Editing an antibody Fv against the acetyltransferase component of pyruvate dehydrogenase

Target sequence: MSTAISVPDDLWEGDNEGVITAWLVDDGSRVSQGDLIAEVMVEKAQYEIEAPAAGVLSIAKQEDEVVTKGTTIATLEA

Starting Fv: VH: QVQLQQSGPRLVRPSQTLSLTCAISGDSIDSGLSRWSWIRQSPSRGLEWLGRTALHPHPRNYYAVSVKSRITVNPDTSRNQFTLQLNSVTPEDTALYYCARMTISLDLLGGKDYWGQGTLVTVSS VL: QSALTQPASVSGSPGQSITISCTGTSSDVGRLGRVSWYQQHPDKAPKVLLYDVSKRPSGVSSRFSGSKSGNTASLTISGLQAEDQADYHCSSLTRNNVYVFGGGTKLTVL

Structure prediction before any mutation:
């Protein structure tokens, strides 16, 4: 069963768009809940995204792609 | 240009608290792009990352498992500096201690990290 | 105990190429992600040499290159020079959001 990883609605203030600046783990890697997996730049600040659950990561949005809150950026397969 | 200046004692007795300070110039401790770390180095264990603090957009600290029960890294925005407190030290905490501006992705910082000058701390009776 | 394994030492002659490996073998580390390499001369702080596996900061010679395959990252120094004699450290983010360094590799230039 796959779990979507989306940009959290409360990750930053406001509705500005962000850009994925880094994936901290490789596509296809197994991660644990709470692992830092991506960084998103919004204006002058870099925000960190954690894995919401354990599983094998499948990246859907690449580095340099624009994202908004709620955007699905990857999936986890248990 | 970013500079990190360390200060603190070089001799600490066992069971006491080691306290070191890192003063920042050329950047703000509250920068959204900067992560502020303490690292130590000894002949037996090499380089050992101890922990980091970041303030913007919200305070967050991460610590190495090996020291997590004894370490605190405290930012001080009024003095633009951050401190290391390591409680209950033993001779195994003898090391050369560095502060640094480190981040996971250096692209946002132009590929540069900045390290303090290092402070050799001896834990001995 | 380091979760990243490096050879303790390597050596080479001027003009040769050498490679230093960095292998993540612990389940706590998982797969290597973004790997950095640091060069450290005696009595100096480490300085980032490569980041994000293979990217060079401004001012770092193209003689330094990096790669990663599976759980092993590699630093290659081509055209070895006397001033390359130093300690070299790899680093990566582990699980639980902590950084680790490899044990370090002493490079001797003969």
């Amino acid at each position: 069963m796959s779990t979507a990883i989306s940009v959290p609605d409360d990750l930053w203030e406001g509705d500005n768009e962000g850009v994925i600046t880094a994936w901290l783990v490789d596509d296809g890697s197994r991660v644990s809940q709470g692992d830092l997996i991506a960084e998103v730049m919004v204006e002058k600040a870099q925000y960190e995204i954690e894995a919401p659950a354990a599983g094998v990561l499948s990246i859907a949005k690449q580095e340099d792609e624009v994202v908004t809150k709620g955007t699905t950026i990857a999936t986890l397969e248990a | 240009q970013v500079q990190l200046q360390q200060s603190g004692p070089r001799l600490v007795r066992p069971s006491q608290t080691l306290s070191l300070t890192c003063a920042i110039s050329g950047d703000s401790i509250d920068s959204g792009l900067s992560r502020w770390s303490w690292i130590r180095q000894s002949p037996s264990r090499g380089l050992e990352w101890l922990g980091r603090t970041a303030l913007h957009p919200h305070p967050r600290n991460y610590y190495a498992v090996s020291v997590k029960s004894r370490i605190t890294v405290n930012p001080d925005t009024s003095r633009n500096q951050f401190t290391l407190q390591l409680n209950s030290v033993t001779p195994e905490d003898t090391a050369l201690y560095y502060c640094a501006r480190m981040t996971i992705s250096l692209d946002l910082l132009g590929g540069k990290d900045y390290w303090g000058q290092g402070t050799l701390v001896t834990v001995s009776s | 105990q380091s979760a990243l394994t490096q050879p303790a030492s390597v050596s080479g002659s001027p003009g040769q190429s050498i490679t230093i490996s960095c292998t993540g073998t612990s389940s706590d580390v998982g797969r290597l992600g973004r790997v950095s390499w640091y060069q450290q001369h005696p009595d100096k702080a480490p300085k980032v040499l490569l980041y994000d596996v293979s990217k060079r900061p401004s001012g770092v010679s193209s003689r330094f290159s990096g790669s990663k395959s599976g759980n092993t990252a590699s630093l290659t120094i081509s055209g070895l020079q006397a001033e390359d004699q130093a300690d070299y450290h790899c680093s990566s983010l582990t699980r639980n959001n902590v950084y680790v360094f490899g044990g370090g590799t002493k490079l001797t230039v003969l």

The target sequence came from the dihydrolipoyllysine-residue acetyltransferase component of the pyruvate dehydrogenase complex. The site lay across several strands and neighbouring loops, mixing hydrophobic side chains (L24, L36, M41, Y47) with acidic ones (D26, D35, E39, E48, E50, E63). The heavy chain mainly covered target M41 and Q46 to E48, while the light chain covered much of the stretch from A22 to L36.

All structures and outcomes here were computed, not measured. Numbering is sequential along each chain, without an antibody scheme. Binder residues are marked heavy-chain or light-chain, and the parent sequence means the best design at the time.

1. Binding after heavy-chain R35F with light-chain L93I and N97G was predicted to be far worse than that of the parent sequence. The arginine had paired with target E48, the leucine had rested on L24, and the asparagine had hydrogen-bonded to the G34 and L36 backbone. No reliable pose emerged, but neither phenylalanine nor glycine could have supplied those polar side-chain bonds.

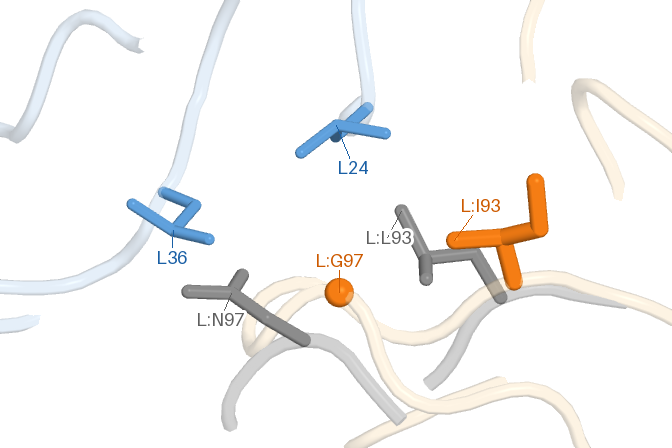
Light-chain N97G and L93I with target L24 and L36, the old binder overlaid on the new pose, with old side chains gray, new ones orange and target residues blue. These views use one predicted model apiece and draw its polar contacts as dashes; the text follows the consensus of the predictions, so the two can differ.

2. With heavy-chain S105N and light-chain R31D and N96S, the binder was predicted to underperform the parent sequence badly. The arginine had lain against target S29, while the other two made only glancing contacts. The new placement was uncertain, though an aspartate near target D26 may have been repelled.

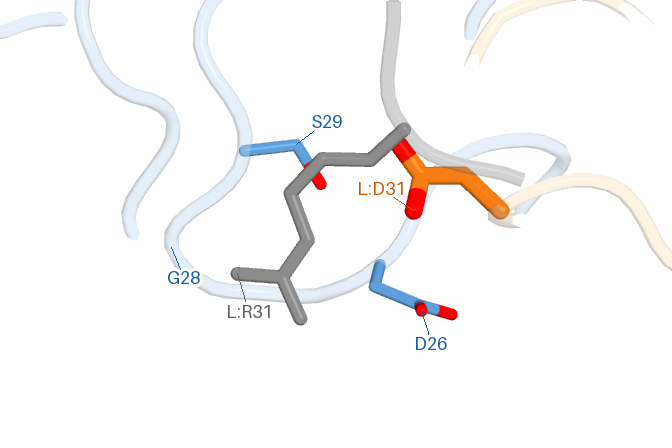
Light-chain R31D with target D26, G28 and S29.

3. The computed effect of heavy-chain R35K, I104V and L108N plus light-chain N97Q was a large drop in target engagement. The isoleucine had covered target L24 and the leucine M41 and Q46, so hydrophobic contact may have suffered. Glutamine might also have overshot the backbone bonds to target G34 and L36, but there was no dependable model to check.

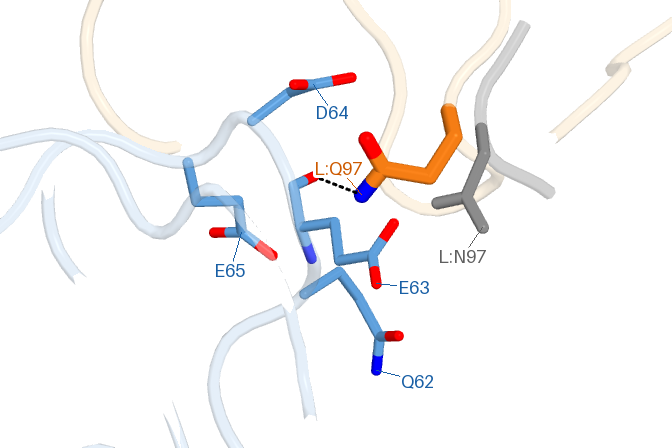
Light-chain N97Q, overlaid on the new pose, with target Q62 to E65.

4. For heavy-chain L33F, I104K and S105N with light-chain G33W, affinity was estimated to be far below that of the parent sequence. Lysine put a charge where isoleucine had met target L24, while aromatic rings replaced the leucine on M41 and the glycine beside L24. Buried charge and crowding were both plausible, although the geometry remained unresolved.

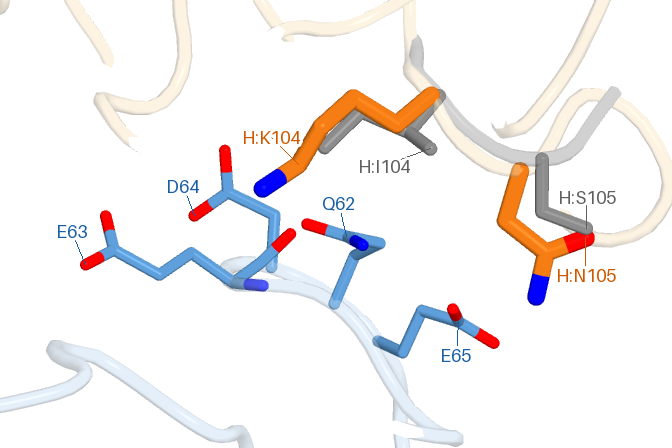
Heavy-chain I104K and S105N, overlaid on the new pose, with target Q62 to E65.

5. The binder carrying heavy-chain R60N and light-chain R31K and L32R fell far short of the parent sequence in predicted binding. Asparagine could not preserve the heavy-chain arginine's salt bridge to target E48. With no trustworthy pose, that loss could not be separated from the light-chain edits beside target S29 and D26.

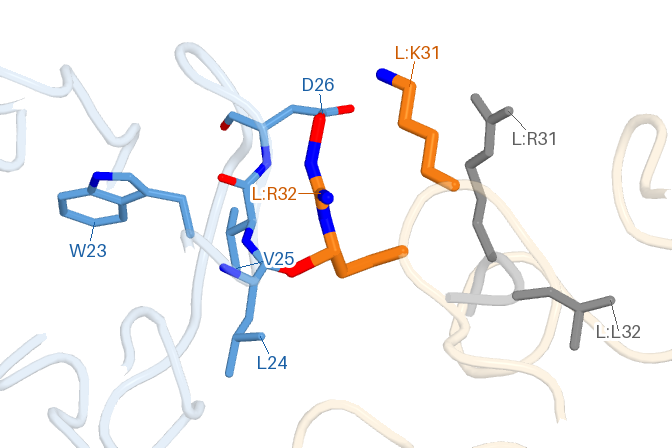
Overlay of light-chain R31K and L32R with target W23 to D26.

6. As for heavy-chain P57Y with light-chain G33N, L93R and R95K, modelled binding ended up far worse. The proline had sat against target Y47, the leucine against L24, and the original arginine had hydrogen-bonded to S32. The complex was poorly defined, but a charge facing hydrophobic L24 was one likely cost.

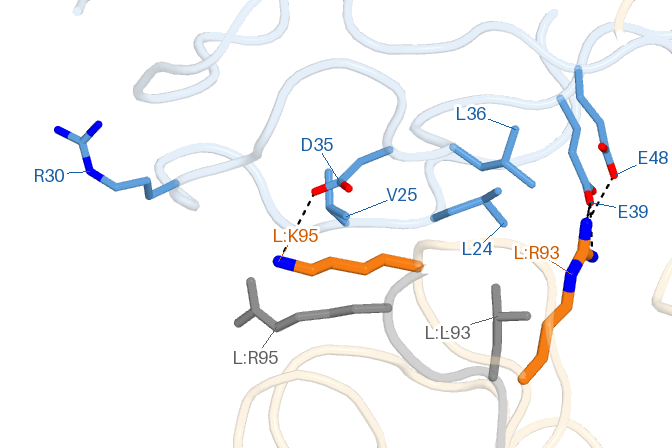
Overlay of light-chain R95K and L93R with target L24, D35 and L36.

7. Binding after heavy-chain A54K and G110L plus light-chain G33Y was predicted to be much weaker. Neither heavy-chain position had touched the target consistently, and the light-chain glycine had only grazed target L24. These contacts did not explain the result, and no credible new pose appeared.

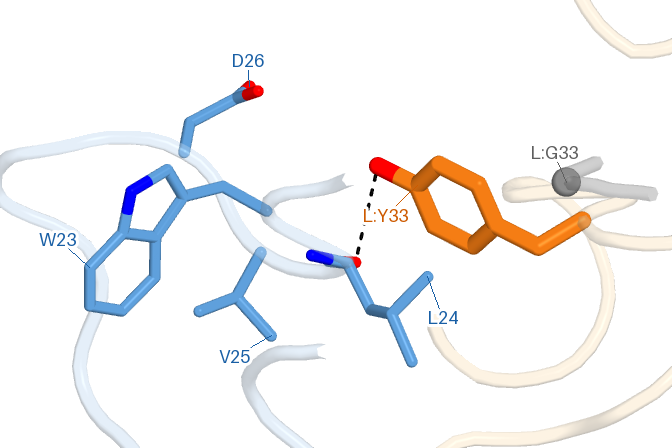
Overlay of light-chain G33Y with target W23 to D26.

8. Assessed with heavy-chain R52G and light-chain L32Y and R95T, the binder greatly underperformed the parent sequence in the prediction. The edits removed the arginines that had formed a salt bridge to target E48 and a hydrogen bond to S32. The lost bridge was a reasonable suspect, though the new arrangement was uncertain.

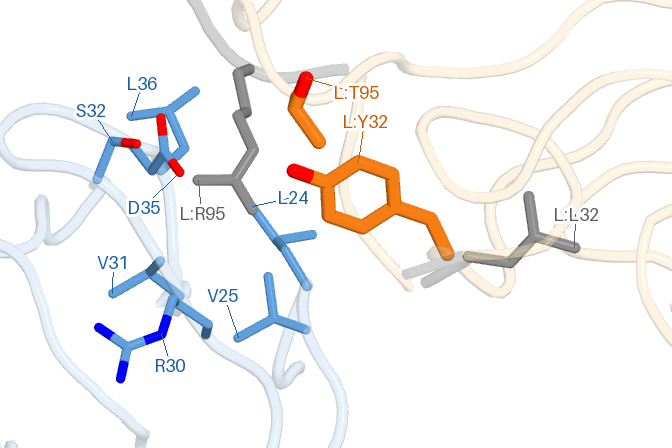
Light-chain L32Y and R95T with target V25, S32 and D35.

9. Light-chain L32F, R95L and N97Y sharply reduced predicted target engagement and left the pose in doubt. The arginine and asparagine had hydrogen-bonded to target S32 and the G34 and L36 backbone. More hydrophobic replacements probably suited these polar groups poorly.

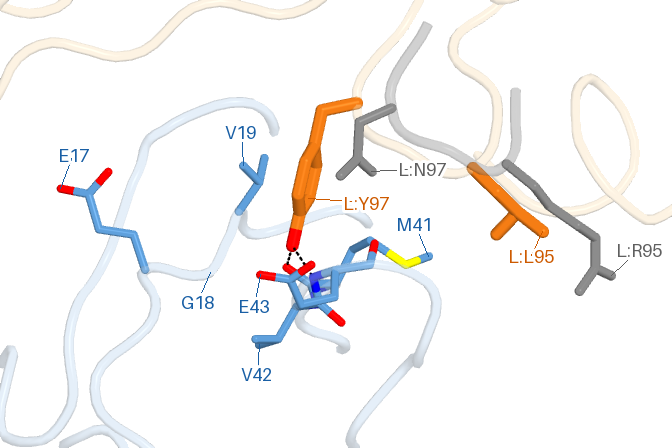
Light-chain N97Y and R95L, overlaid on the new pose, with target E17 to V19 and M41 to E43.

10. With heavy-chain L33T, H56L and T103V plus light-chain R34F, estimated affinity was far lower. Light-chain R34 had lain across target A22 and L24, bonded to the W23 backbone and paired with E63. Phenylalanine could offer only the nonpolar part of that, a plausible cause that the unreliable model could not confirm.

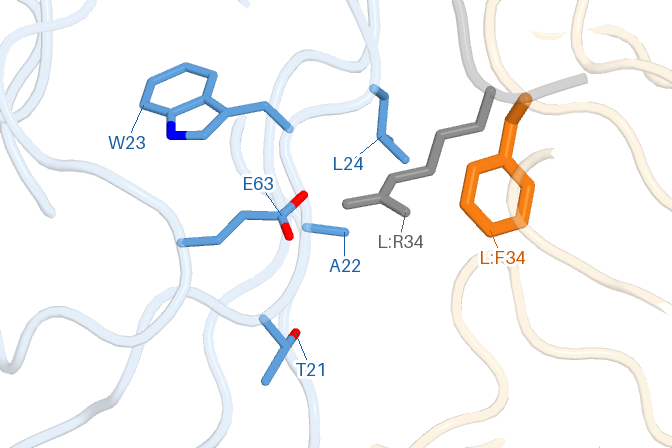
Light-chain R34F with target A22, W23, L24 and E63.

11. Carrying heavy-chain R52H and I104H with light-chain R31N and N97Y, the binder trailed the parent sequence widely in computed binding. Histidine, being mostly neutral yet polar, was probably a poor substitute both for the arginine at target E48 and for the isoleucine at L24. The asparagine holding the G34 and L36 backbone also went, and no clear placement remained.

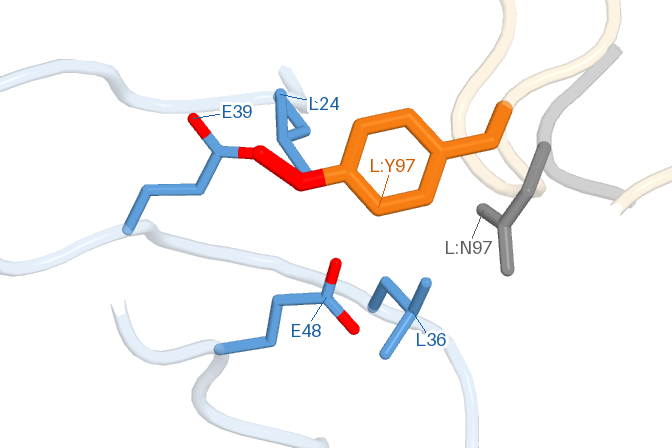
Overlay of light-chain N97Y with target L24, L36, E39 and E48.

12. As for heavy-chain L33D, H56N and T103S with light-chain G33Y, predicted binding came out far worse, with an ill-defined pose. The leucine had leaned on target M41, whereas the other positions had only skimmed the surface. A carboxylate facing methionine on an acidic target looked unfavourable, as did added bulk beside L24.

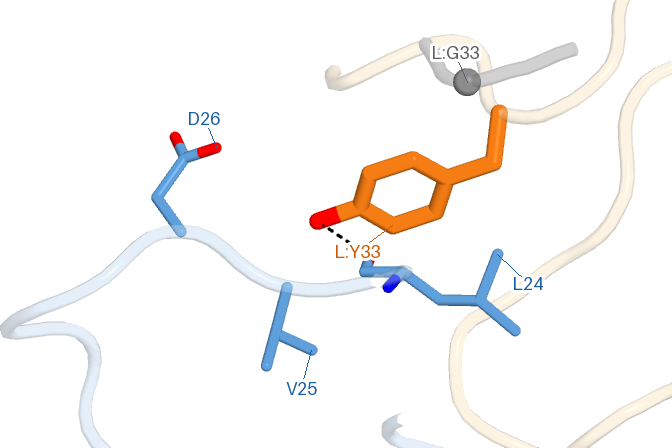
Overlay of light-chain G33Y with target L24, V25 and D26.

13. Binding after heavy-chain G32S and L108H plus light-chain N96R and N97F was predicted to be far poorer. No convincing complex was found. Phenylalanine could not reproduce the light-chain N97 bonds to target G34 and L36, and histidine may have fitted M41 and Q46 less well than leucine.

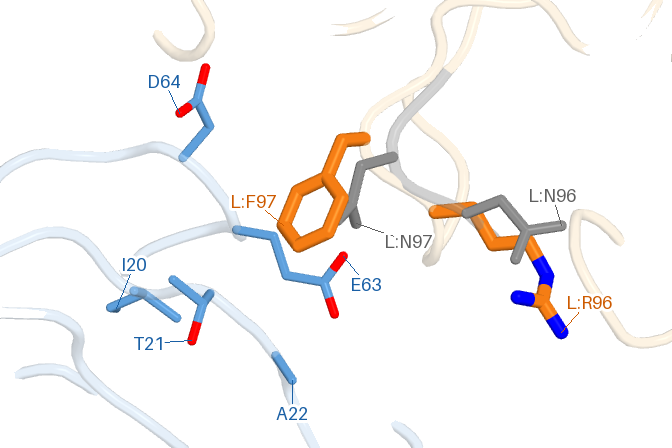
Light-chain N97F and N96R, overlaid on the new pose, with target I20 to A22, E63 and D64.

14. With heavy-chain L33I, R35K and T103S, the binder was predicted to outperform the parent sequence. Isoleucine kept the contact with target M41, and serine gave up a faint touch on Q46. Where arginine had paired with target E48 and bonded to the Q46 backbone, lysine paired with E39 and still hydrogen-bonded to Q46. Heavy-chain Y62 also settled against target L36, and light-chain N97 against target D35. Engaging another acid may have helped, since heavy-chain R52 and R60 already served target E48, but no edit was isolated. All three were carried forward.

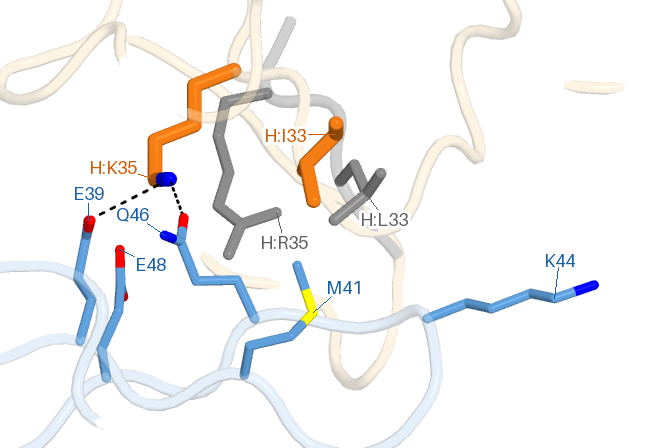
Heavy-chain L33I and R35K with target E39, M41, Q46 and E48.

15. The computed effect of heavy-chain P57Y with light-chain R31N and G33R was much weaker engagement than that of the new parent sequence. The proline had nestled against target A45 and Y47, while both light-chain positions were peripheral. As in round 6, tyrosine may have disturbed the loop or its fit, though the pose was too uncertain to tell.

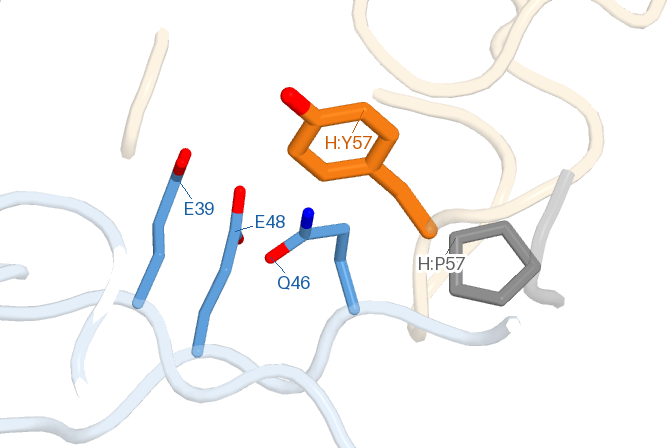
Overlay of heavy-chain P57Y with target E39, Q46 and E48.

16. For heavy-chain R52K and L108N with light-chain N97R, affinity was estimated to be far lower, without a dependable structure. Lysine kept the charge but perhaps not the reach to target E48. The edits also removed the leucine against target T21 and Q46 and the asparagine fitted to G34, D35 and L36.

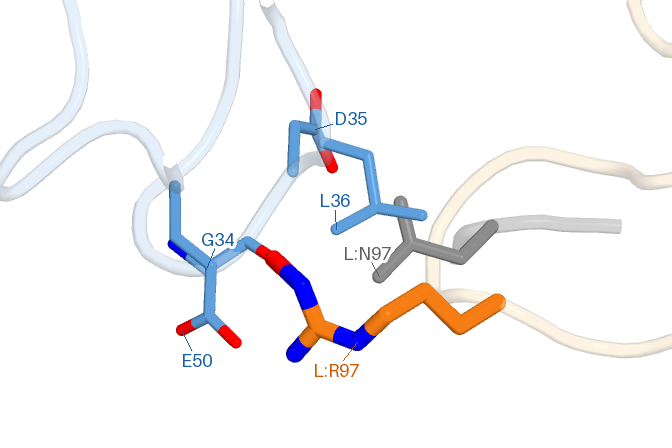
Light-chain N97R with target G34, D35, L36 and E50.

17. The binder carrying heavy-chain G32Q, R60K and L108Y with light-chain R95T surpassed the parent sequence in predicted binding. Glutamine kept the backbone-to-backbone bond with target Q46 and added contact with A45. Tyrosine covered target T21 and M41, where leucine had covered T21 and Q46, and heavy-chain H56 gained a bond to the target Q46 backbone and contact with Y47. Threonine, like the arginine before it, only brushed target D35. Heavy-chain K60 gave up the bridge to target E48, and heavy-chain K35 and S105 lost their links to target E39. Better packing seemed to outweigh those polar losses, and all four edits were carried forward together.

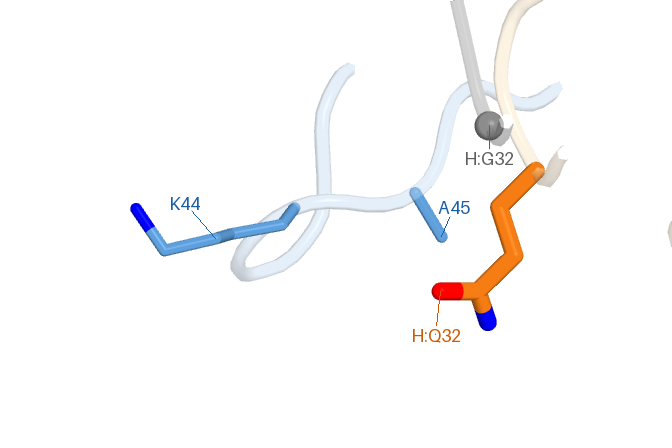
Heavy-chain G32Q with target K44 and A45.

18. As for heavy-chain Y108S with light-chain L32R and G33F, modelled binding ended up worse than that of the parent sequence. Serine lost target T21 and scarcely reached M41, while phenylalanine only grazed D26. The new arginine gained contact with target V25, a backbone hydrogen bond to S29 and a salt bridge with D35. Heavy-chain S105 and light-chain R31 also gained bonds, to target E39 and S29 respectively. These additions apparently did not repay the lost aromatic packing or the extra bulk at light-chain position 33.

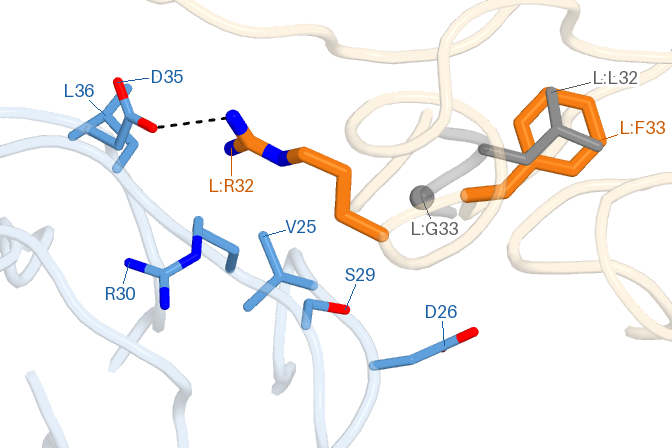
Overlay of light-chain L32R and G33F with target V25, D26, S29 and D35.

The best design came from round 17, combining heavy-chain G32Q, L33I, R35K, R60K, T103S and L108Y with light-chain R95T. It was predicted to bind far better than the start, with moderate confidence in the interface.

Final Fv: VH: QVQLQQSGPRLVRPSQTLSLTCAISGDSIDSQISKWSWIRQSPSRGLEWLGRTALHPHPKNYYAVSVKSRITVNPDTSRNQFTLQLNSVTPEDTALYYCARMSISLDYLGGKDYWGQGTLVTVSS VL: QSALTQPASVSGSPGQSITISCTGTSSDVGRLGRVSWYQQHPDKAPKVLLYDVSKRPSGVSSRFSGSKSGNTASLTISGLQAEDQADYHCSSLTTNNVYVFGGGTKLTVL

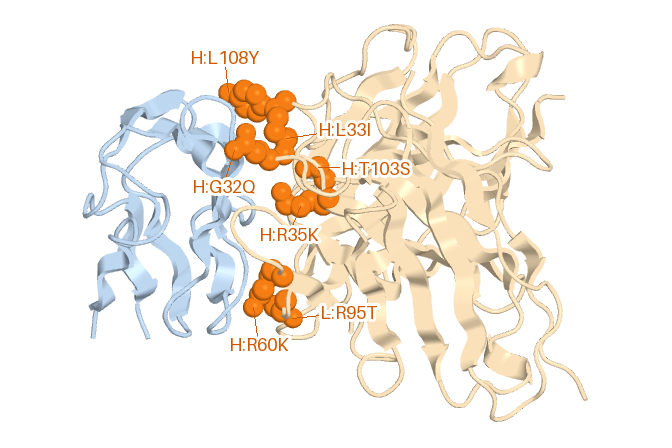
The final complex, with the target pale blue, the binder pale orange and side chains differing from the start as orange spheres.

The predictions favoured a binder that held exposed target backbone, using heavy-chain Q32 and H56 at target Q46, light-chain R34 at target W23, and light-chain N97 at target G34 and L36. They favoured nonpolar or aromatic cover as well: heavy-chain I104 and light-chain L93 on target L24, and heavy-chain P57, Y62 and Y108 on target Y47, L36 and M41 respectively. Positive side chains completed the interface, with heavy-chain R52 at target E48 and light-chain R31, R34 and K68 at target D35, E63 and D26, although more salt bridges did not always mean better predicted binding.

The predictions disfavoured designs that replaced light-chain N97 or heavy-chain R52, enlarged light-chain G33, introduced aspartate, or put polar side chains at the hydrophobic contacts. Every round combined several edits, so each of these preferences remained an inference.